The target was the HTH marR-type domain-containing protein from Flavonifractor.

Target sequence: MDDAVFLEKLRRYYALWREDNEIYGEWAQARGFSYFELMVLSSLAEGGRTQRDICDQWSMSKQTVHSILRQFQARGWVTLETRPEDRRSKTVRLTAAGEAAALPLHREIIDHERRVWEALGEDTVDTLMTIQARYIRTFREVQA

Starting binder sequence: MRRRSRRGRLTAEDLLEYHSERNRLMNRVYLEYSGAGASAAETDKAMFDAAKEFDEQFIAAYRQ

The predicted pose of the binder on its target:
């Protein structure tokens, strides 16, 4: 592949990746949340998580996750519980008030994604997953 | 320190550095705007605009 052609394709790829994140940001902002707040609430809507779990799931810094969780704690939305097996890590759980905020938001985005996937069609969705999985394997297999 | 400003092929190490630096930038911008009391919309705009500029600069470094 010619270098100029490669770099133009890479630029398009990064633009699509950025736009993909931005549509979730726009969706969150319409509901009073930032992009990163949406990510944290989505993780917690599925159950208790450590701060490290949230960082790893979304590639978020510890400082960013900590800042968001402090704000949610101040609102009464989360509790942090020291784990018996590892005192350095804490499990973050939604309170009843936090569930009231997070679960409707999480349900709405999942329902929206479902409608998007239904509009794309199952074969298209399967093709996207196949191509993405192949990209990930190829990325790992190429020598550094 | 990372040095890929001259013409050359993009390497896997360059891509790892790109993702790491981009991630740090987005988190730094988020914390600056959120900590200053900016709205969610203002914070996200600043964050995604910074990511866009970073992406364009990264590609431009290899177009020489």
């Amino acid at each position: 592949m010619d270098d100029a052609v490669f770099l133009e394709k890479l630029r398009r790829y990064y633009a699509l990746w950025r736009e993909d994140n931005e549509i979730y940001g726009e969706w969150a902002q319409a509901r009073g949340f930032s992009y990163f707040e949406l990510m944290v609430l989505s993780s917690l809507a599925e159950g208790g998580r450590t701060q490290r779990d949230i960082c790893d799931q979304w590639s978020m810094s510890k400082q960013t996750v900590h800042s968001i969780l402090r704000q949610f704690q101040a609102r009464g939305w989360v509790t942090l519980e020291t784990r018996p097996e590892d005192r350095r890590s804490k499990t973050v759980r939604l309170t009843a008030a936090g569930e009231a905020a997070a679960l409707p938001l999480h349900r709405e985005i999942i329902d929206h994604e479902r409608r998007v996937w239904e509009a794309l069609g199952e074969d298209t969705v399967d093709t996207l997953m196949t191509i993405q999985a192949r990209y990930i394997r190829t990325f790992r297999e190429v020598q550094a | 320190m990372r040095r890929r400003s001259r013409r050359g092929r993009l390497t896997a190490e360059d891509l790892l550095e790109y993702h790491s630096e981009r991630n740090r930038l987005m988190n730094r911008v988020y914390l600056e705007y959120s900590g200053a009391g900016a709205s969610a919309a203002e914070t996200d705009k600043a964050m995604f605009d910074a990511a866009k500029e970073f992406d364009e600069q990264f590609i431009a470094a290899y177009r020489q």

All structures and binding effects were computed, not measured.

The first mutant, p.Asn23Asp + p.Ala40Leu, changed an asparagine hydrogen-bonded to the backbone of target Ser59 and an alanine touching target Ser34. It was predicted to bind worse. The leucine also reached target Gly32 and Phe33, but the backbone bond disappeared, as did binder Arg63's salt bridge to target Glu8. These polar losses may have outweighed the added packing.

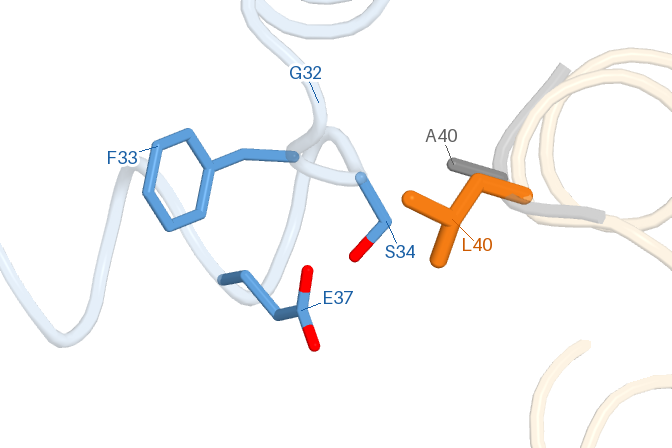
p.Ala40Leu (old side chain gray, new orange) with target Gly32, Phe33, Ser34 and Glu37 (blue). In every panel, a dashed line is a polar contact in that particular model; only those that persist from model to model count as bonds in the text.

In p.Tyr30Asn + p.Phe58Leu, the tyrosine had covered target Phe36, Thr64 and Ile68, and the phenylalanine had met target Tyr14. Predicted affinity decreased. The leucine kept its partner, but the asparagine retained only Phe36, and the bridge to target Glu8 opened. Reduced aromatic coverage probably contributed.

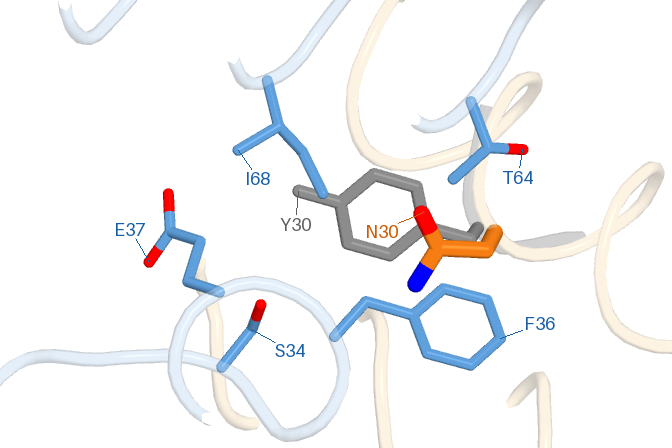
p.Tyr30Asn with target Phe36, Thr64 and Ile68.

Mutant p.Arg22Ile + p.Arg63Ser replaced arginines that lay against target Trp17 and paired with target Glu8, respectively. It was a far poorer predicted binder. Both new residues merely grazed the target, and binder Asn23 released target Ser59. Losing these contacts apparently outweighed any relief of repulsion from nearby target Arg18 and Arg11.

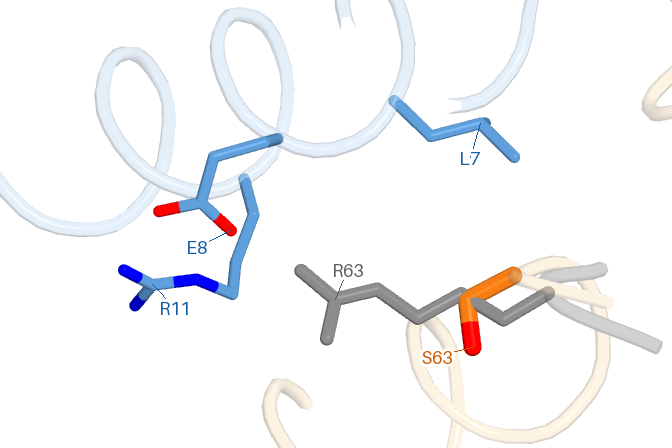
p.Arg63Ser with target Leu7, Glu8 and Arg11.

In p.Asn23Asp + p.Asp44Asn, the asparagine had bonded to target Ser59, and the aspartate to target Gln29 and the Tyr35 backbone. The modelled interface improved, and both changes entered the parent sequence. Binder Asp23 lost its bond, while Asn44 kept that position's bonds and added one to the target Gly25 backbone. An amide can donate hydrogen bonds where a carboxylate cannot, a plausible advantage, although neither change was tested alone.

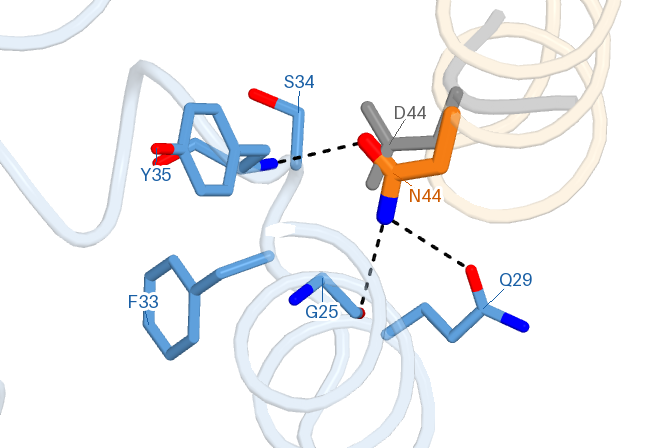
p.Asp44Asn with target Gly25, Gln29 and Tyr35.

Next, p.Tyr18His + p.Ala40Pro altered a tyrosine against target Tyr14 and Trp17 and an alanine now beside target Gln29, Phe33 and Ser34. This mutant was predicted to bind better and became the parent sequence. The histidine retained Tyr14, and the proline added target Gly32. Binder His19 gained a hydrogen bond to target Tyr14, and binder Met26 met target Trp17. Either this rearrangement or proline steadying the start of the binder's second helix could explain the gain.

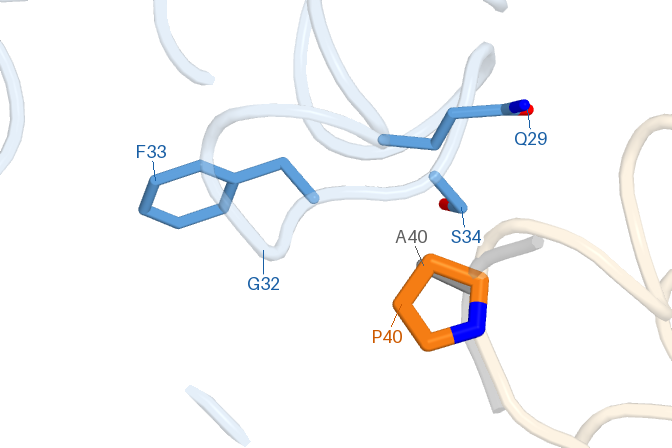
p.Ala40Pro with target Gln29, Gly32, Phe33 and Ser34.

Mutant p.Ala51Pro + p.Lys52Ala changed residues that respectively brushed and rested on target Arg18. The modelled interface deteriorated. The replacements made similar contacts, but binder Pro40, Ala41 and Asn44 each lost packing. A mid-helix proline, lacking a backbone hydrogen-bond donor, may have distorted the second helix.

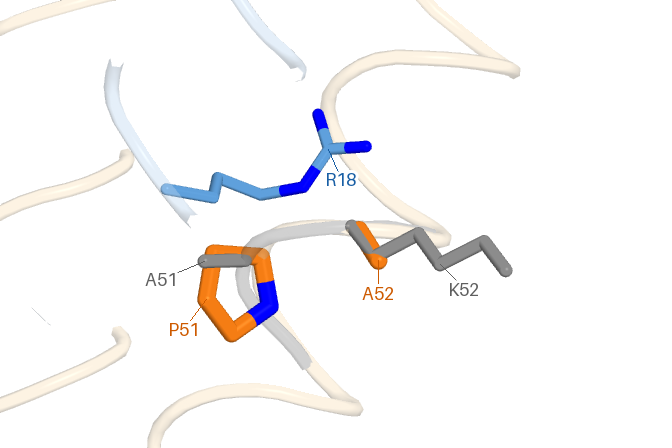
p.Ala51Pro + p.Lys52Ala with target Arg18.

In p.His19Phe + p.Tyr62Phe, the histidine had hydrogen-bonded to target Tyr14 and the tyrosine had touched target Leu7. The result was a poorer predicted binder. Both new rings kept those neighbours, but phenylalanine could not supply the hydrogen bond, which was the likely cost.

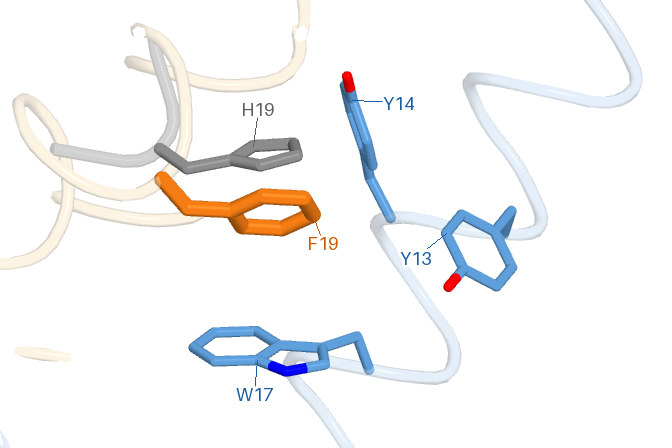
p.His19Phe with target Tyr13, Tyr14 and Trp17.

The pair p.Phe48Met + p.Tyr62His replaced one ring lying on target Asn21, Glu22 and Tyr35 and another on target Leu7. Predicted affinity was essentially unchanged, and the parent sequence was retained. The methionine lost only Tyr35, as did binder Asn44 and Met47 in their packing, while the histidine still reached Leu7. Both sites seemed to tolerate other sizeable side chains.

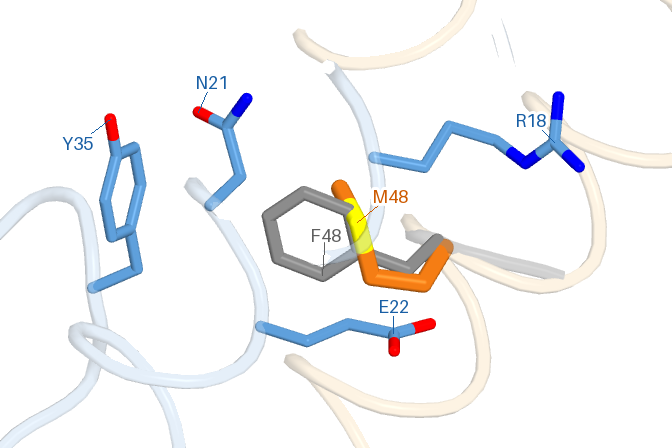
p.Phe48Met with target Asn21, Glu22 and Tyr35.

Mutant p.Asn27Gly + p.Arg63Lys changed an asparagine hydrogen-bonded to target Ser61 and Thr64, plus the arginine paired with target Glu8. It was predicted to bind worse. Glycine made none of those bonds, and lysine formed no salt bridge despite its charge, perhaps because it is shorter. Either loss could have been responsible.

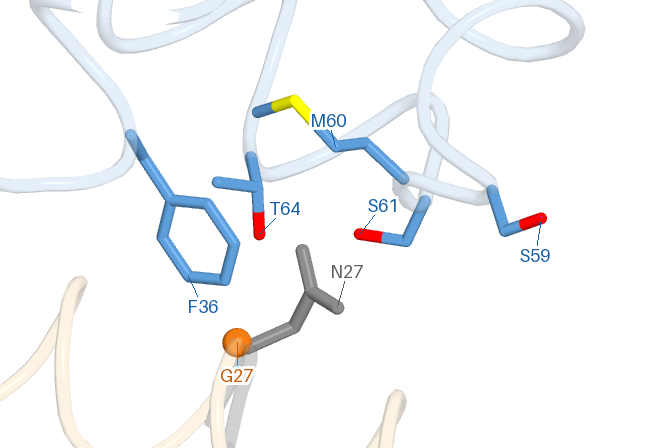
p.Asn27Gly with target Phe36, Ser61 and Thr64.

In p.Leu15Phe + p.Asp55Glu, the leucine had touched target Leu10, while the aspartate had met target Tyr14 and bridged to Arg18. Predicted affinity decreased. Both larger residues added packing and the bridge survived, but binder His19 lost its hydrogen bond, and binder Leu10 and Met26 left target Phe6 and Trp17. The extra bulk may have displaced these contacts.

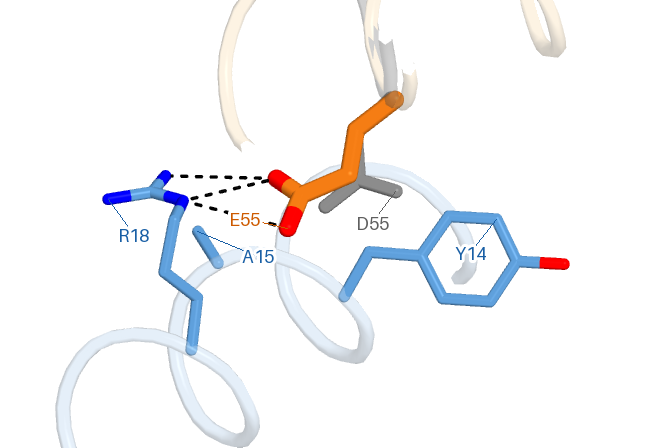
p.Asp55Glu with target Tyr14 and Arg18.

With p.Met26Ala + p.Arg63Ala, the binder's partners for target Trp17 and Glu8 were shortened. The modelled interface deteriorated. The alanines only skimmed target Phe36 and Leu7, respectively, and were presumably too short to maintain the packing or replace the ion pair.

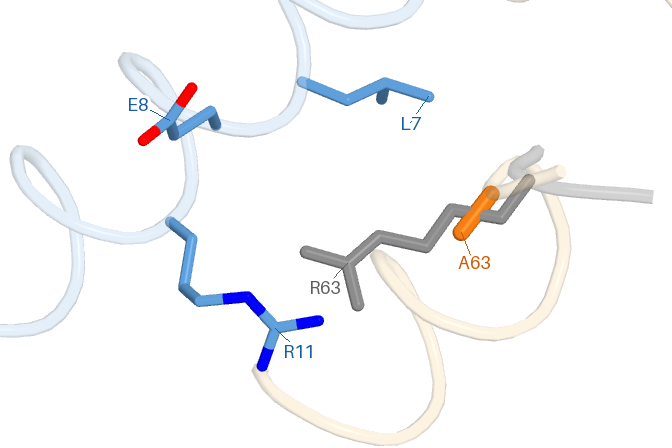
p.Arg63Ala with target Leu7, Glu8 and Arg11.

Mutant p.Arg22Leu + p.Asn27Leu replaced the arginine on target Trp17 and the asparagine bonded to target Ser61 and Thr64. It was predicted to bind far worse. Binder Leu22 still met Trp17, while Leu27 sat against target Thr64 and Ser67 without hydrogen bonds. Binder Tyr30 gained bonds to target Glu37 and Gln71, apparently too little to offset the missing polar network and binder Leu31's lost packing.

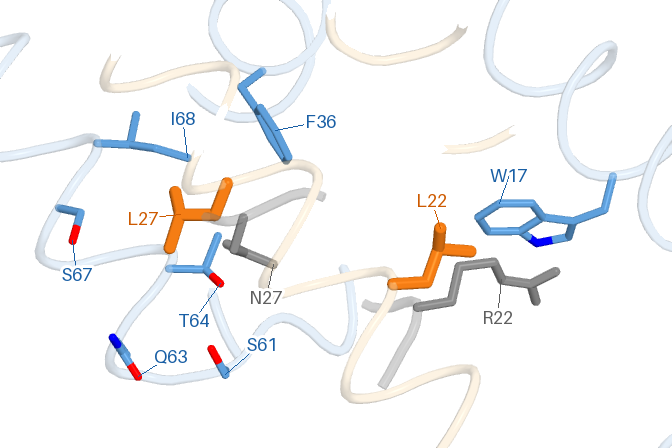
p.Arg22Leu + p.Asn27Leu with target Trp17, Ser61, Thr64 and Ser67.

In p.His19Val + p.Arg22Ile, the old residues had bonded to target Tyr14 and leaned on target Trp17, respectively. Predicted affinity decreased sharply. The valine touched Tyr14 without a hydrogen bond, and the isoleucine shifted to target Arg18. Binder His18 and Met26 also lost their contacts, suggesting a wider disturbance around the target's aromatic patch.

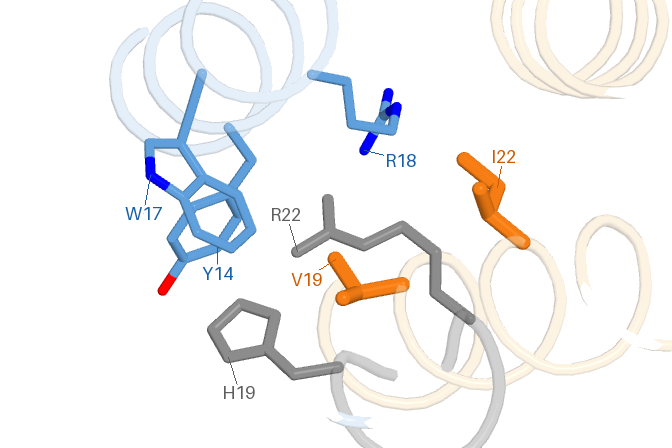
p.His19Val + p.Arg22Ile with target Tyr14, Trp17 and Arg18.

The changes p.His19Met + p.Asn27Gln affected residues hydrogen-bonded to target Tyr14 and to target Ser61 and Thr64, respectively. This mutant was a poorer predicted binder. Glutamine preserved the asparagine's bonds, but methionine moved to target Trp17, which binder Met26 left. The missing Tyr14 bond may have mattered, though a cost from the longer amide could not be excluded.

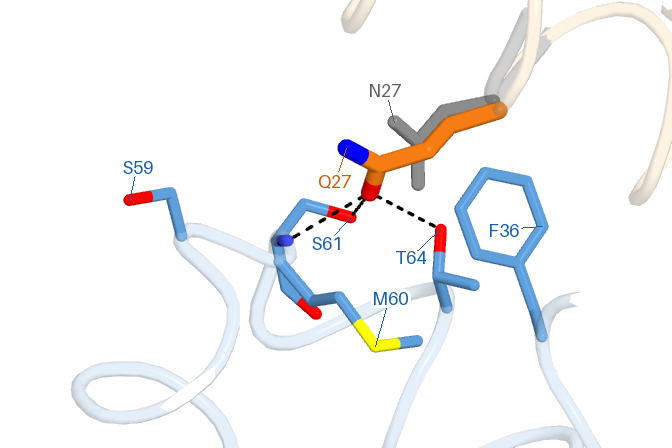
p.Asn27Gln with target Phe36, Met60, Ser61 and Thr64.

Mutant p.Asn27His + p.Tyr30Lys altered the asparagine bonded to target Ser61 and Thr64 and the ring covering target Phe36, Thr64 and Ile68. The modelled interface deteriorated greatly. The binder could not be placed reliably, so no specific contacts could explain the result.

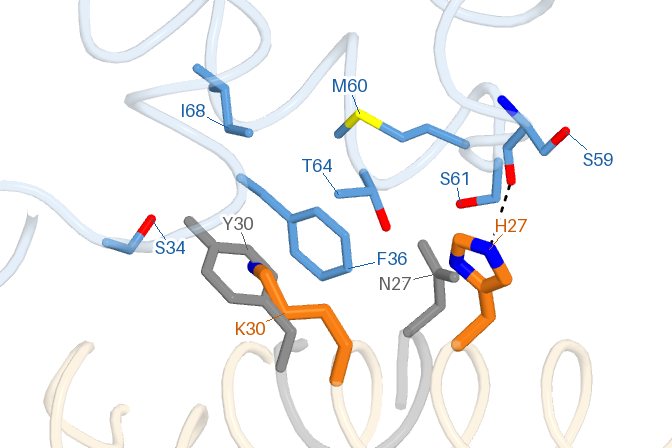
p.Asn27His + p.Tyr30Lys with target Phe36, Ser61, Thr64 and Ile68.

In p.Arg22Phe + p.Phe58Tyr, the original residues had rested on target Trp17 and Tyr14, respectively. Predicted affinity decreased steeply. The new phenylalanine contacted target Trp17 and Arg18, but the tyrosine found no stable partner, binder His19 lost its hydrogen bond, and binder Met26 left Trp17. The new ring or the added hydroxyl may have crowded this patch.

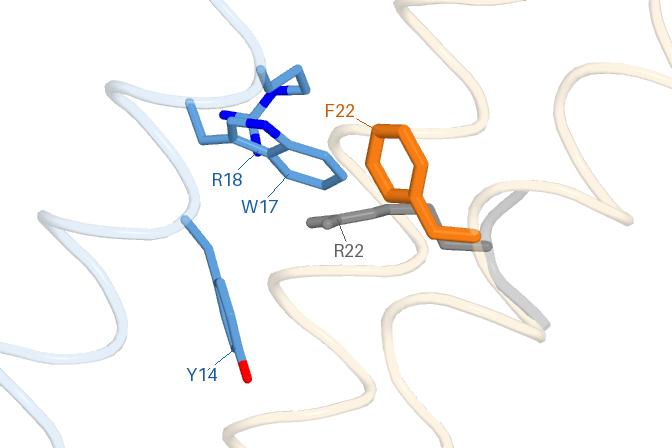
p.Arg22Phe with target Tyr14, Trp17 and Arg18.

The best design overall carried p.Tyr18His + p.Asn23Asp + p.Ala40Pro + p.Asp44Asn and was predicted to bind far better than the starting binder, with a confidently modelled interface.

Final binder sequence: MRRRSRRGRLTAEDLLEHHSERDRLMNRVYLEYSGAGASPAETNKAMFDAAKEFDEQFIAAYRQ

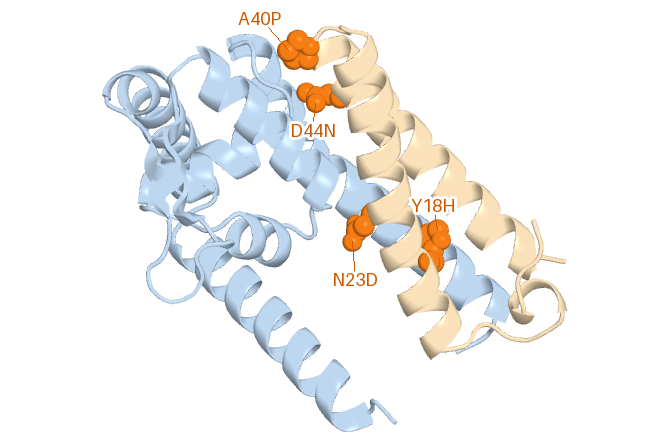
The final complex, with the target pale blue, the binder pale orange and changed side chains as orange spheres.

The predictions favored a binder combining packing with precisely placed polar groups, although paired changes left individual contributions uncertain. On its first helix, they favored His19 hydrogen-bonding to target Tyr14, long, flexible Arg22 and Met26 against target Trp17, the Asn27 amide bonding to target Ser61 and Thr64, and aromatic Tyr30 over target Phe36 and Ile68. On its second, they favored compact Pro40 beside the target's Gly32–Ser34 loop, the Asn44 amide against target backbone, Phe58 on target Tyr14, and Arg63 reaching target Glu8. Binder positions 48 and 62 appeared more tolerant.

The predictions argued against hydrophobic replacements for binder Arg22, all of which occurred in far poorer predicted binders. They also disfavored removing hydrogen bonds at binder positions 19 and 27, shortening position 63, enlarging positions 15 and 55 together, and placing proline mid-helix.